A binder for this site had to cover small or nonpolar side chains on neighbouring helices while accommodating the lysines, arginine and polar groups scattered around them. The target was a DNA-binding transcriptional regulator of the IclR family from Halobacteria, and the starting design was an 84-residue helical minibinder. All structures and effects on binding described here came from computational prediction, not from experiment.

Target sequence: MVATDIPAGTADNNRAETTVTSFRIIEALKSREYAGVTELAEELDLAKGTVHKHLNTLRELDYVIKEDHEYRLSLSFLGLGTAVRSRLPVYQEARQPLEKLTAATGEVASLMIPEHGYGIYVLRTYEGDHPDVNVNEGERLPLHATAGGKAILSYTPADERERILDVRGLPRLTENTITDRDALIDELRLVRDRRTSYDRAEYRENWHCIAQPITNEENRAIAAVTVSGPAERMEQKDSATDLASLVGSTVNSLQNRFYADY

Starting binder: NSDDDQLLDFALILYALKQAIYELQKEGKSDDEIIEEGAKALKKAMKAFAGDVDKDALYAYLQEKTADDPRLSKIVNAVIERLR

Predicted structure:
């Protein structure tokens, strides 16, 4: 999935194809613990000599480590990622409120930030015995099929939202994914009416999510707070309590931390 | 320690209390058992989520947020009285 998200080029005279090839290799290594030249060449449909040359260059630049005949990404990428994330104001305030949300619900709490027409989980909190957390921090998720993404789209200017949908489409991830644009717009109106977004297995089978947007002074979403977990557990919690109200209280705490210093 | 931080703590405590009551009702526990175990759950949640909690403000919040459900309201009021 991740390696196939690198866009195809349309402006050949302004595009460094060697950079594209390097990042295809980097993305393939991201999805593995390690890989050899032959594995990468076959996966990416590249000549072995090309793969080997890129890996040697990345190793010389300290972005790849070679052990015997296999390669893996180095901790140099962690430095880049940490620098990017540490500068996000909403991230700087998010850990404690999200840890409280996890402690109260027993489920996964997340902060999603929109970028390039995707939602990125920049922080996820969960208890060590949570049954299944398979989306890591830094992963890109479709906005139309996720509770956080729909919360963000609901508070995104219409012209920008339409451009995102034109570029990213509405791919089907499950039987429950909204794949009709008019149906999505209707759903986004409901999200705005209640300031709460639900994803009932729209992205992942048997996985439910609830979300609310964090908005700036122009009422534009800059992030979303989410709670997610196995469908049966999430349905029980929503039936037993007002989970949306708890998420809303968490959003309010974050917004006040973020904006309170004036 | 803004007002919204306190309201988050109150919401977390309310959530924990409602979950405990719901599970006890689902298990078929008597009202006396629900009140006894609910009081323990409330005390535990207060320790977990609020250090120096304004108990009068918390109890008023809990009563306000459960007022629309008569059975829950009765249990919550009894739980609060157990802790006083």
């Amino acid at each position: 999935m991740v390696a196939t998200d690198i866009p195809a080029g349309t402006a050949d005279n302004n595009r460094a194809e060697t950079t594209v090839t390097s990042f295809r290799i980097i993305e393939a290594l991201k999805s593995r613990e390690y890989a050899g030249v032959t594995e990468l060449a076959e996966e990416l449909d590249l000549a072995k000599g090309t793969v080997h040359k890129h890996l040697n260059t990345l190793r010389e630049l300290d972005y790849v480590i070679k052990e015997d005949h296999e390669y893996r990404l180095s901790l140099s990428f962690l430095g880049l990622g940490t620098a990017v994330r540490s500068r996000l104001p909403v991230y700087q305030e998010a850990r404690q409120p999200l840890e409280k949300l996890t402690a109260a619900t027993g489920e996964v709490a997340s902060l999603m930030i929109p970028e390039h027409g995707y939602g990125i989980y920049v922080l996820r909190t969960y208890e060590g015995d949570h049954p299944d957390v398979n989306v890591n921090e830094g992963e890109r998720l479709p906005l139309h099929a996720t509770a956080g993404g729909k919360a963000i789209l609901s508070y995104t200017p219409a012209d920008e939202r339409e451009r995102i949908l034109d570029v990213r489409g509405l791919p089907r991830l499950t039987e429950n994914t909204i794949t009709d644009r008019d149906a999505l717009i209707d759903e986004l109106r409901l999200v705005r009416d209640r300031r709460t977004s639900y994803d009932r297995a729209e992205y992942r089978e048997n996985w439910h999510c609830i979300a609310q947007p964090i908005t700036n002074e122009e009422n534009r979403a800059i992030a979303a707070v989410t709670v997610s977990g196995p469908a049966e557990r999430m349905e029980q919690k929503d039936s037993a309590t007002d989970l949306a109200s708890l998420v809303g209280s968490t959003v309010n705490s974050l917004q006040n931390r973020f904006y309170a210093d004036y | 320690n803004s007002d919204d931080d306190q309201l988050l703590d109150f919401a977390l405590i309310l959530y924990a209390l409602k979950q405990a009551i719901y599970e006890l009702q689902k298990e078929g526990k008597s009202d006396d058992e629900i009140i006894e175990e609910g009081a323990k759950a409330l005390k535990k949640a207060m320790k977990a989520f609020a250090g120096d909690v304004d108990k009068d403000a918390l109890y008023a919040y809990l009563q306000e947020k459960t007022a629309d459900d008569p059975r829950l309201s009765k249990i919550v009021n009894a739980v609060i009285e157990r802790l006083r």

The binder's first helix lay along the site, with Asp4, Asp5, Leu8, Asp9, Leu12, Tyr15, Lys18 and Tyr22 in contact, joined by Phe49 from the second helix. Each variant was built on the incumbent, the best design up to that point. Below, residues numbered above 84 belong to the target and the rest to the binder.

The first variant carried Asp9→Phe, replacing a carboxylate that formed a salt bridge with target Lys100. Put simply, the edit was predicted to make the binder stick far less tightly, and it was discarded. The variant could not be placed reliably on the target. A phenyl ring cannot supply the negative charge that paired with the lysine, so loss of that pairing was the likely cause.

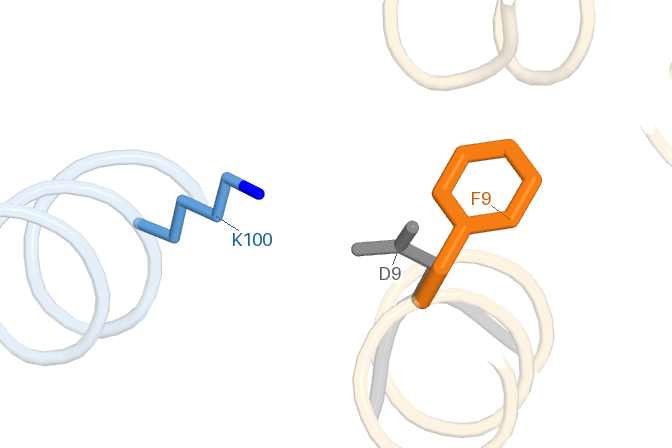
Asp9→Phe beside target Lys100, with the old side chain in gray, the new one in orange and the target in blue. Only one of the repeated predictions is pictured each time, with dashes for its possible hydrogen bonds; some don't hold up in repeat predictions, and the text doesn't count them.

Next came Leu12→Asp, Gln19→Trp and Phe49→Asn. Leu12 had rested against target Lys100 and Leu246, Gln19 had grazed Gln236, Lys237, Ala240 and Thr241, and Phe49 had covered Ala103 and Ala104. Against the target, this variant performed far worse than the incumbent in the prediction. No dependable binding arrangement emerged. Putting polar groups on two largely nonpolar contacts plausibly cost much, although the edits could not be judged separately.

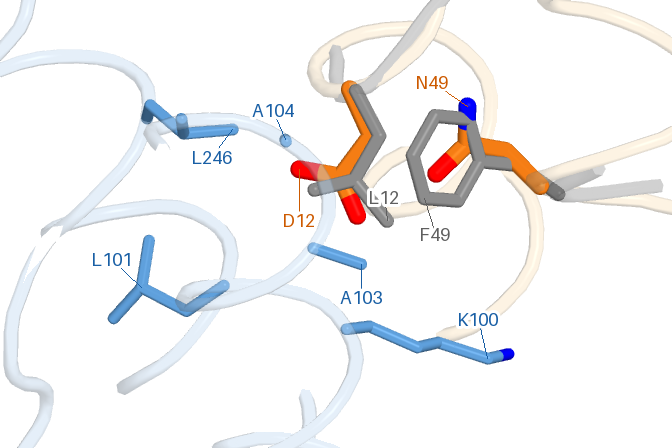
Leu12→Asp and Phe49→Asn, overlaid on the earlier design's pose, near target Lys100, Ala103, Ala104 and Leu246.

Leu8→Val, Tyr15→Leu and Phe49→Tyr were tried together. Leu8 had sat among target Pro97, Ser249, Thr250 and Ser253, Tyr15 among Ala104, Thr105, Thr241, Leu243 and Leu246, and Phe49 on the alanine pair. Given these edits, the variant was expected to fall far short of the incumbent in binding. Its position on the target was left uncertain. The smaller side chains at 8 and 15 may have underfilled their sites, and valine also suits a helix less well than leucine.

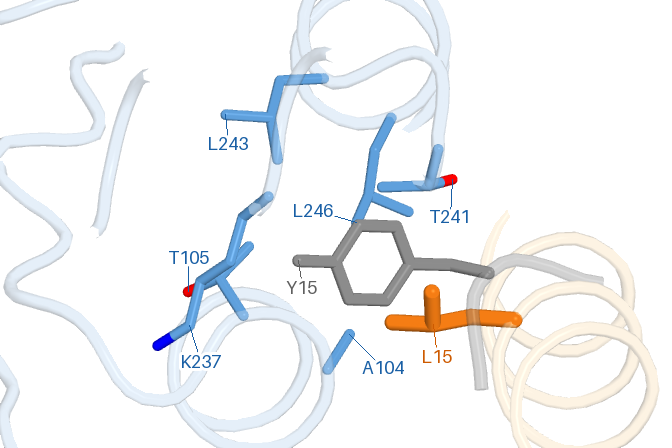
Tyr15→Leu among target Ala104, Thr105, Thr241, Leu243 and Leu246.

Leu7→Val changed a residue with no lasting target contact, while the accompanying Phe49→His changed the ring over target Ala103 and Ala104. For modelled binding, the pair was detrimental. Neither new residue held on to the target. The more polar imidazole was probably a poorer partner for alanine methyl groups, though an effect of Val7 on the helix could not be excluded.

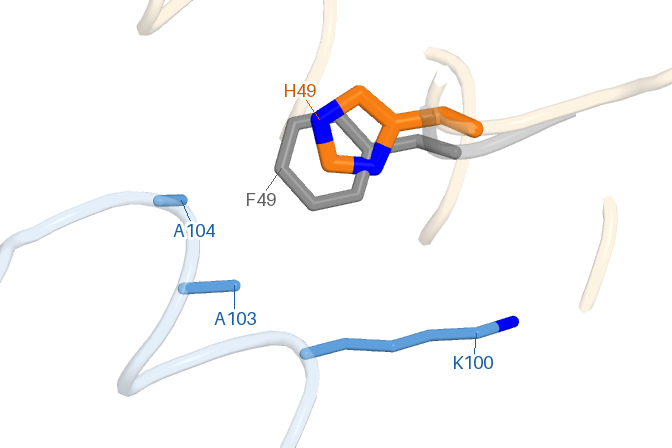
Phe49→His near target Lys100, Ala103 and Ala104.

Leu8→Gln and Tyr15→His replaced the leucine beside target Pro97 and Thr250 and the tyrosine reaching from Ala104 to Leu243. Once both were in the sequence, predicted affinity was far lower, and the starting design remained the incumbent. There was no trustworthy complex to inspect. Burying polar groups costs them their interactions with water, and doing so at two packed positions at once may have been too expensive.

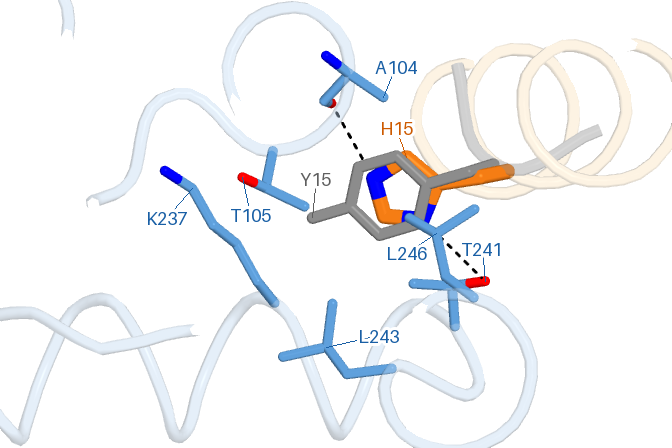
Tyr15→His with target Ala104, Thr105, Thr241, Leu243 and Leu246.

Asp4→Ala was paired with Leu8→Phe. Asp4 had touched and hydrogen-bonded to target Asn256, and Leu8 had occupied the site formed by Pro97, Ser249, Thr250 and Ser253. In short, the edits made the binder stick more tightly in the model, and this variant became the incumbent. Ala4 still touched Asn256, without the hydrogen bond. Phe8 kept the leucine's partners and also reached Lys100, while binder Gln19 gained a hydrogen bond to target Gln236. The broader ring plausibly filled the site better, but alanine's preference for helices could also have contributed.

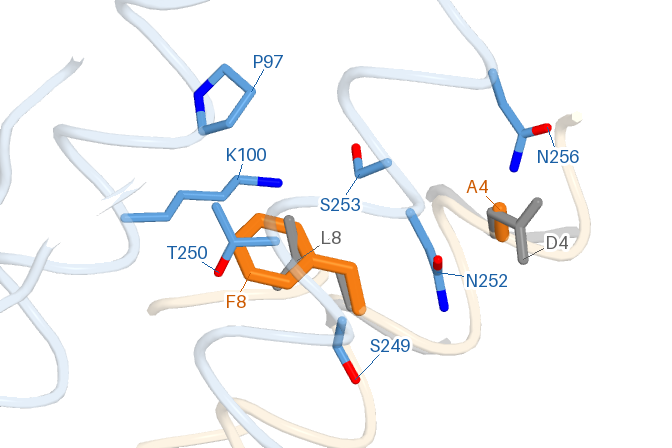
Leu8→Phe and Asp4→Ala with target Pro97, Lys100, Ser249, Thr250, Ser253 and Asn256.

Asn1→Gln and Leu7→Phe altered two residues that had no persistent hold on the target. In the prediction, the variant performed on par with the incumbent, and it was not kept. Neither new side chain engaged the target, which probably explained the indifference. Binder Leu12 picked up a contact with target Ala104, and Phe49 with Lys100, to no evident benefit.

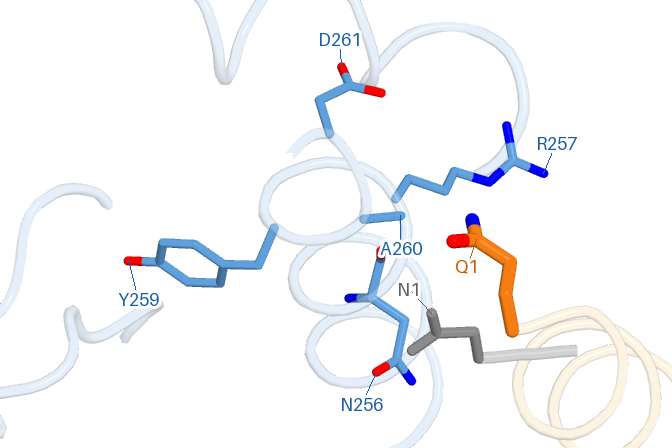
Asn1→Gln with target Asn256, Arg257, Tyr259, Ala260 and Asp261.

Ala4→Val and Phe49→Met changed the residues lying against target Asn256 and against Ala103 and Ala104, respectively. With these edits, the variant was expected to fall short of the incumbent in binding. Val4 reached Asn252 as well as Asn256, but Met49 made no stable contact. A flexible chain seemed a poor substitute for a flat ring over the alanines, although valine might have shared the blame.

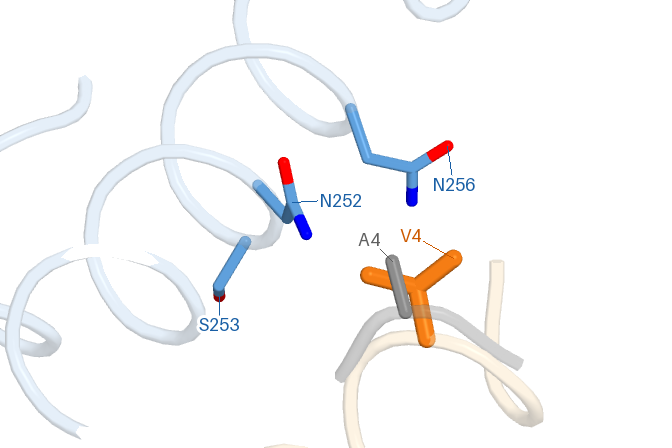
Ala4→Val beside target Asn252, Ser253 and Asn256.

Three conservative edits followed: Phe8→Tyr, Leu12→Ile and Tyr15→Phe. Phe8 had filled the site around target Pro97, Leu12 had bridged Lys100 and Leu246, and Tyr15 had spanned the surface from Ala104 to Leu243. For predicted binding, the set was neutral, and the incumbent stayed. Tyr8 added hydrogen bonds to the Pro97 backbone and to Thr250, Ile12 lost Leu246, and Phe15 retained the tyrosine's contacts. Gains and losses may have cancelled, and the hydroxyl at position 15 appeared dispensable in this setting.

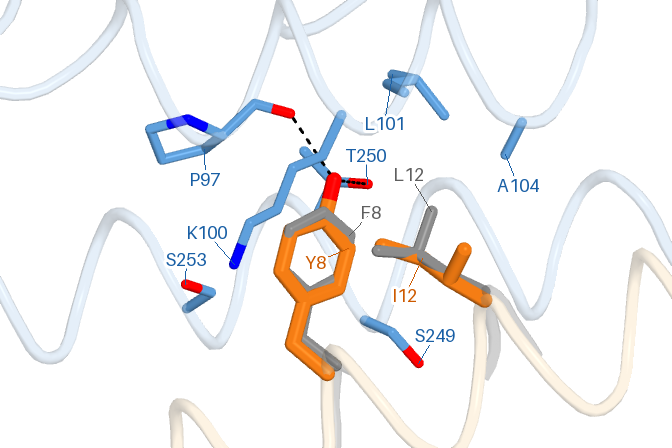
Phe8→Tyr and Leu12→Ile with target Pro97, Lys100, Ala104, Thr250 and Ser253.

Another variant combined Gln6→Val, Tyr15→His and Ala16→Val. Of the old residues, only Tyr15 had engaged the target consistently, at Ala104, Thr105, Thr241, Leu243 and Leu246. With the edits in place, computed affinity was higher, and all three passed into the new incumbent. His15 kept those partners except Leu243, Val16 settled against Ala104, and Val6 stayed off the interface. Binder Ser2 gained a hydrogen bond to target Asn256, Leu12 reached Ala104, and Phe49 reached Lys100. Closer packing around Ala104 was a plausible cause, though no edit was isolated. Histidine was evidently acceptable here, suggesting that its earlier poor showing owed something to the accompanying Gln8 or to the different background.

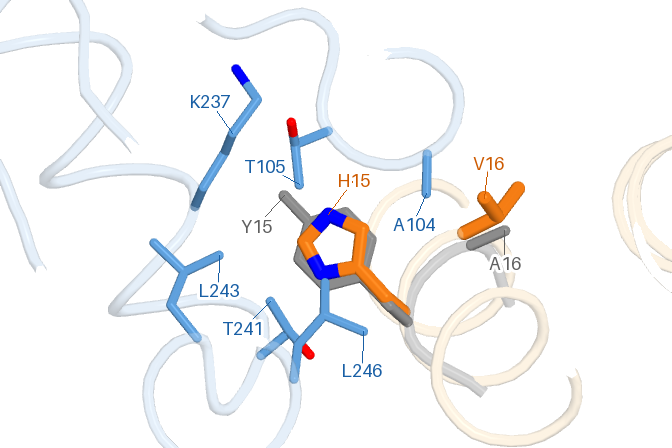
Tyr15→His and Ala16→Val with target Ala104, Thr105, Thr241, Leu243 and Leu246.

Asp3→Pro and Phe8→Gln replaced a residue without a regular target partner and the ring lying against target Pro97, Lys100, Ser249, Thr250 and Ser253. Simply stated, the binder was predicted to stick less tightly. Pro3 remained free of the target. Gln8 hydrogen-bonded to the Pro97 backbone and Thr250, as tyrosine had, but lost Lys100. Those bonds apparently did not make up for the missing ring, although this variant alone could not clear the proline.

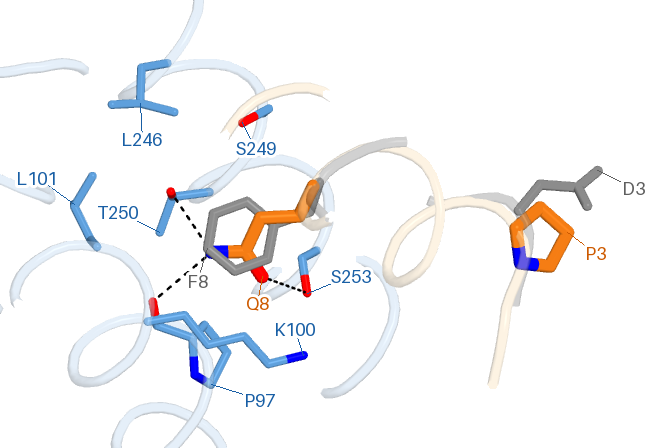
Phe8→Gln and Asp3→Pro with target Pro97, Lys100, Ser249, Thr250 and Ser253.

Gln19→Trp was then made alone, removing an amide that hydrogen-bonded to target Gln236. Against the target, the variant was computed to perform better than the incumbent, and it took over that role. The indole lay across Gln236, Lys237, Ala240 and Thr241, and binder His15 gained a hydrogen bond to the Ala104 backbone. Target Gln236 lost its contact with binder Tyr22 and its hydrogen bond with Glu23. Broad coverage by the ring probably outweighed those losses. The same edit had earlier accompanied Leu12→Asp and Phe49→Asn, which now looked the likelier causes of that decline.

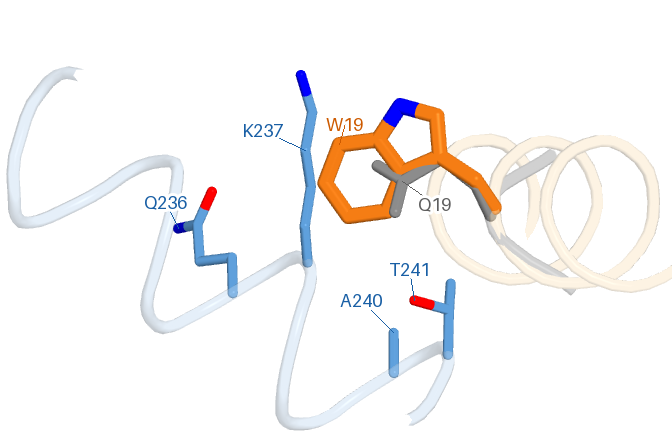
Gln19→Trp with target Gln236, Lys237, Ala240 and Thr241.

Ser2→Gln, Phe8→Trp and Trp19→Glu altered the hydrogen bond to target Asn256, the ring beside Pro97 and the ring across Gln236 and Ala240. Given these edits, expected binding fell far below the incumbent's. The prediction did not settle on a credible complex. Glutamate could not have supplied the indole's broad surface, and tryptophan may have been too bulky at position 8, but each edit's share remained unknown.

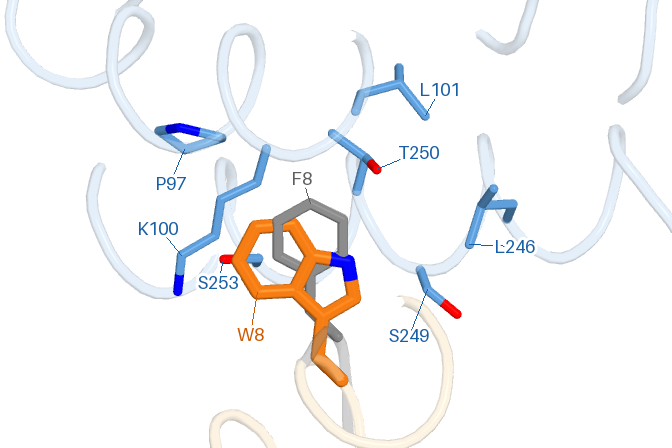
Phe8→Trp among target Pro97, Lys100, Leu246, Ser249, Thr250 and Ser253.

Tyr22→Gly removed the side chain that leaned on target Ala240. For binding in the model, the edit was detrimental. Gly22 made no sustained contact. The loss probably reflected the uncovered alanine, a helix loosened by glycine's flexibility, or both.

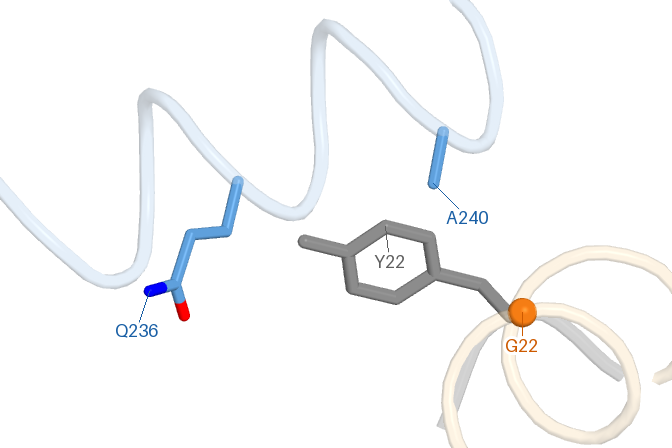
Tyr22→Gly near target Gln236 and Ala240.

Asp3→Pro and Gln25→Arg in the first helix came with Leu62→Met in the third, all at positions lacking steady target partners. Once they were introduced, predicted affinity was essentially unchanged, and the incumbent was retained. The new residues also stayed off the target, though binder Tyr22 regained contact with Gln236. Proline is often tolerated in a helix's first turn, and its acceptance here pointed to Phe8→Gln as the costly member of the earlier pair.

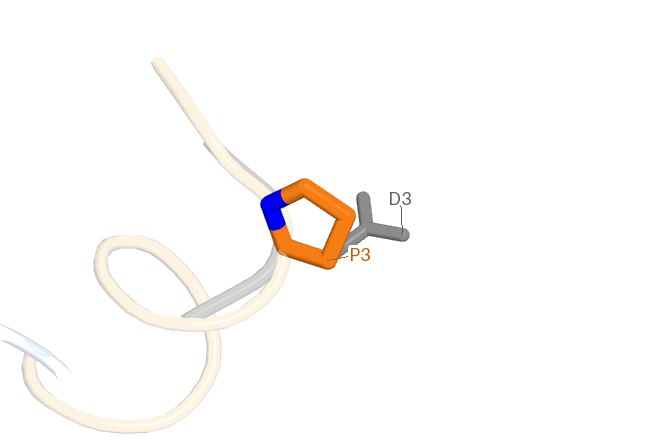
Asp3→Pro, with no target residue near enough to be drawn.

Ser2→His, Asp5→Glu and Lys26→Tyr were applied together. Ser2 had hydrogen-bonded to target Asn256, Asp5 had formed a hydrogen bond to Ser253 and a salt bridge with Arg257, and Lys26 had brushed Gln236. Put simply, the binder was expected to stick about as before, so the edits were not carried forward. Glu5 preserved both interactions and also lay against Arg257, while Tyr26 did not engage. His2 only skimmed Asn256, but the backbone of binder Asn1 hydrogen-bonded to it instead. Keeping the charge and exchanging one bond for another probably left the balance intact.

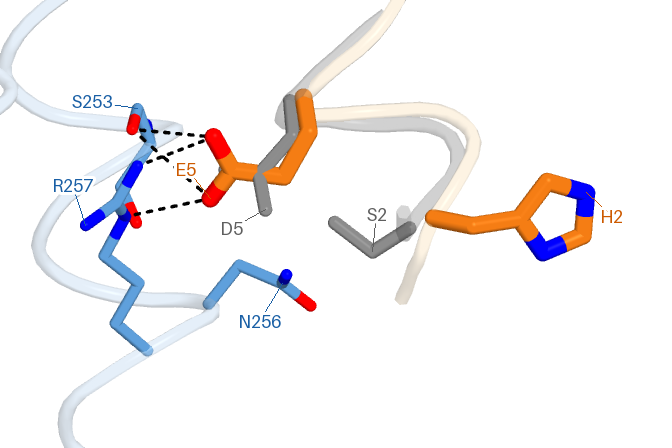
Asp5→Glu and Ser2→His with target Ser253, Asn256 and Arg257.

Phe8→Leu and Phe49→His replaced two rings that both touched target Lys100, one from the Pro97 site and the other from above Ala103 and Ala104. Against the target, the variant was predicted to perform worse than the incumbent. Leu8 lost Lys100 while keeping its other partners, and His49 made only glancing contact with Lys100 and Ala104. Reduced packing at both positions was the likely reason, in keeping with the earlier variants.

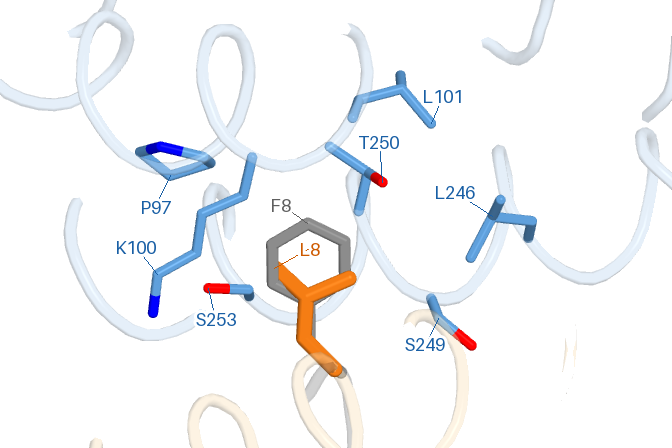
Phe8→Leu among target Pro97, Lys100, Ser249, Thr250 and Ser253.

The best design overall was therefore the incumbent established by Gln19→Trp, which also carried Asp4→Ala, Gln6→Val, Leu8→Phe, Tyr15→His and Ala16→Val. Its predicted binding was far better than that of the starting design, and its interface was modelled with confidence.

Final binder: NSDADVLFDFALILHVLKWAIYELQKEGKSDDEIIEEGAKALKKAMKAFAGDVDKDALYAYLQEKTADDPRLSKIVNAVIERLR

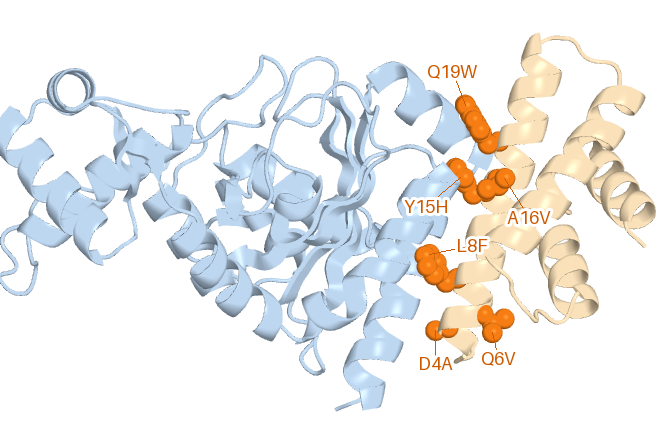
The whole final complex, with the target in pale blue, the binder in pale orange and the side chains that differ from the start as orange spheres.

The predictions favored a helix presenting a stripe of rings and nonpolar side chains, supported by acidic residues. At binder position 8 they preferred a six-membered aromatic ring against target Pro97, Lys100 and Thr250, with phenylalanine retained and tyrosine tolerated in combination. Tryptophan at 19 covered the patch around target Lys237 and Ala240, beside tyrosine at 22. Around target Ala104, the favored arrangement had leucine at 12, valine at 16, phenylalanine at 49 and a ring at 15, where the final histidine hydrogen-bonded to the Ala104 backbone and Thr241. Aspartate at 9 paired with target Lys100, and either aspartate or glutamate at 5 paired with Arg257.

Single edits gave the clearest evidence, supporting tryptophan at 19 and arguing against phenylalanine in place of the acid at 9 or glycine at 22. Less directly, the predictions disfavored smaller or polar side chains at 8, and possibly tryptophan there, along with an acid at 12, leucine at 15, glutamate at 19 and every replacement tried for Phe49. Variants that changed only residues outside the interface brought no predicted gain.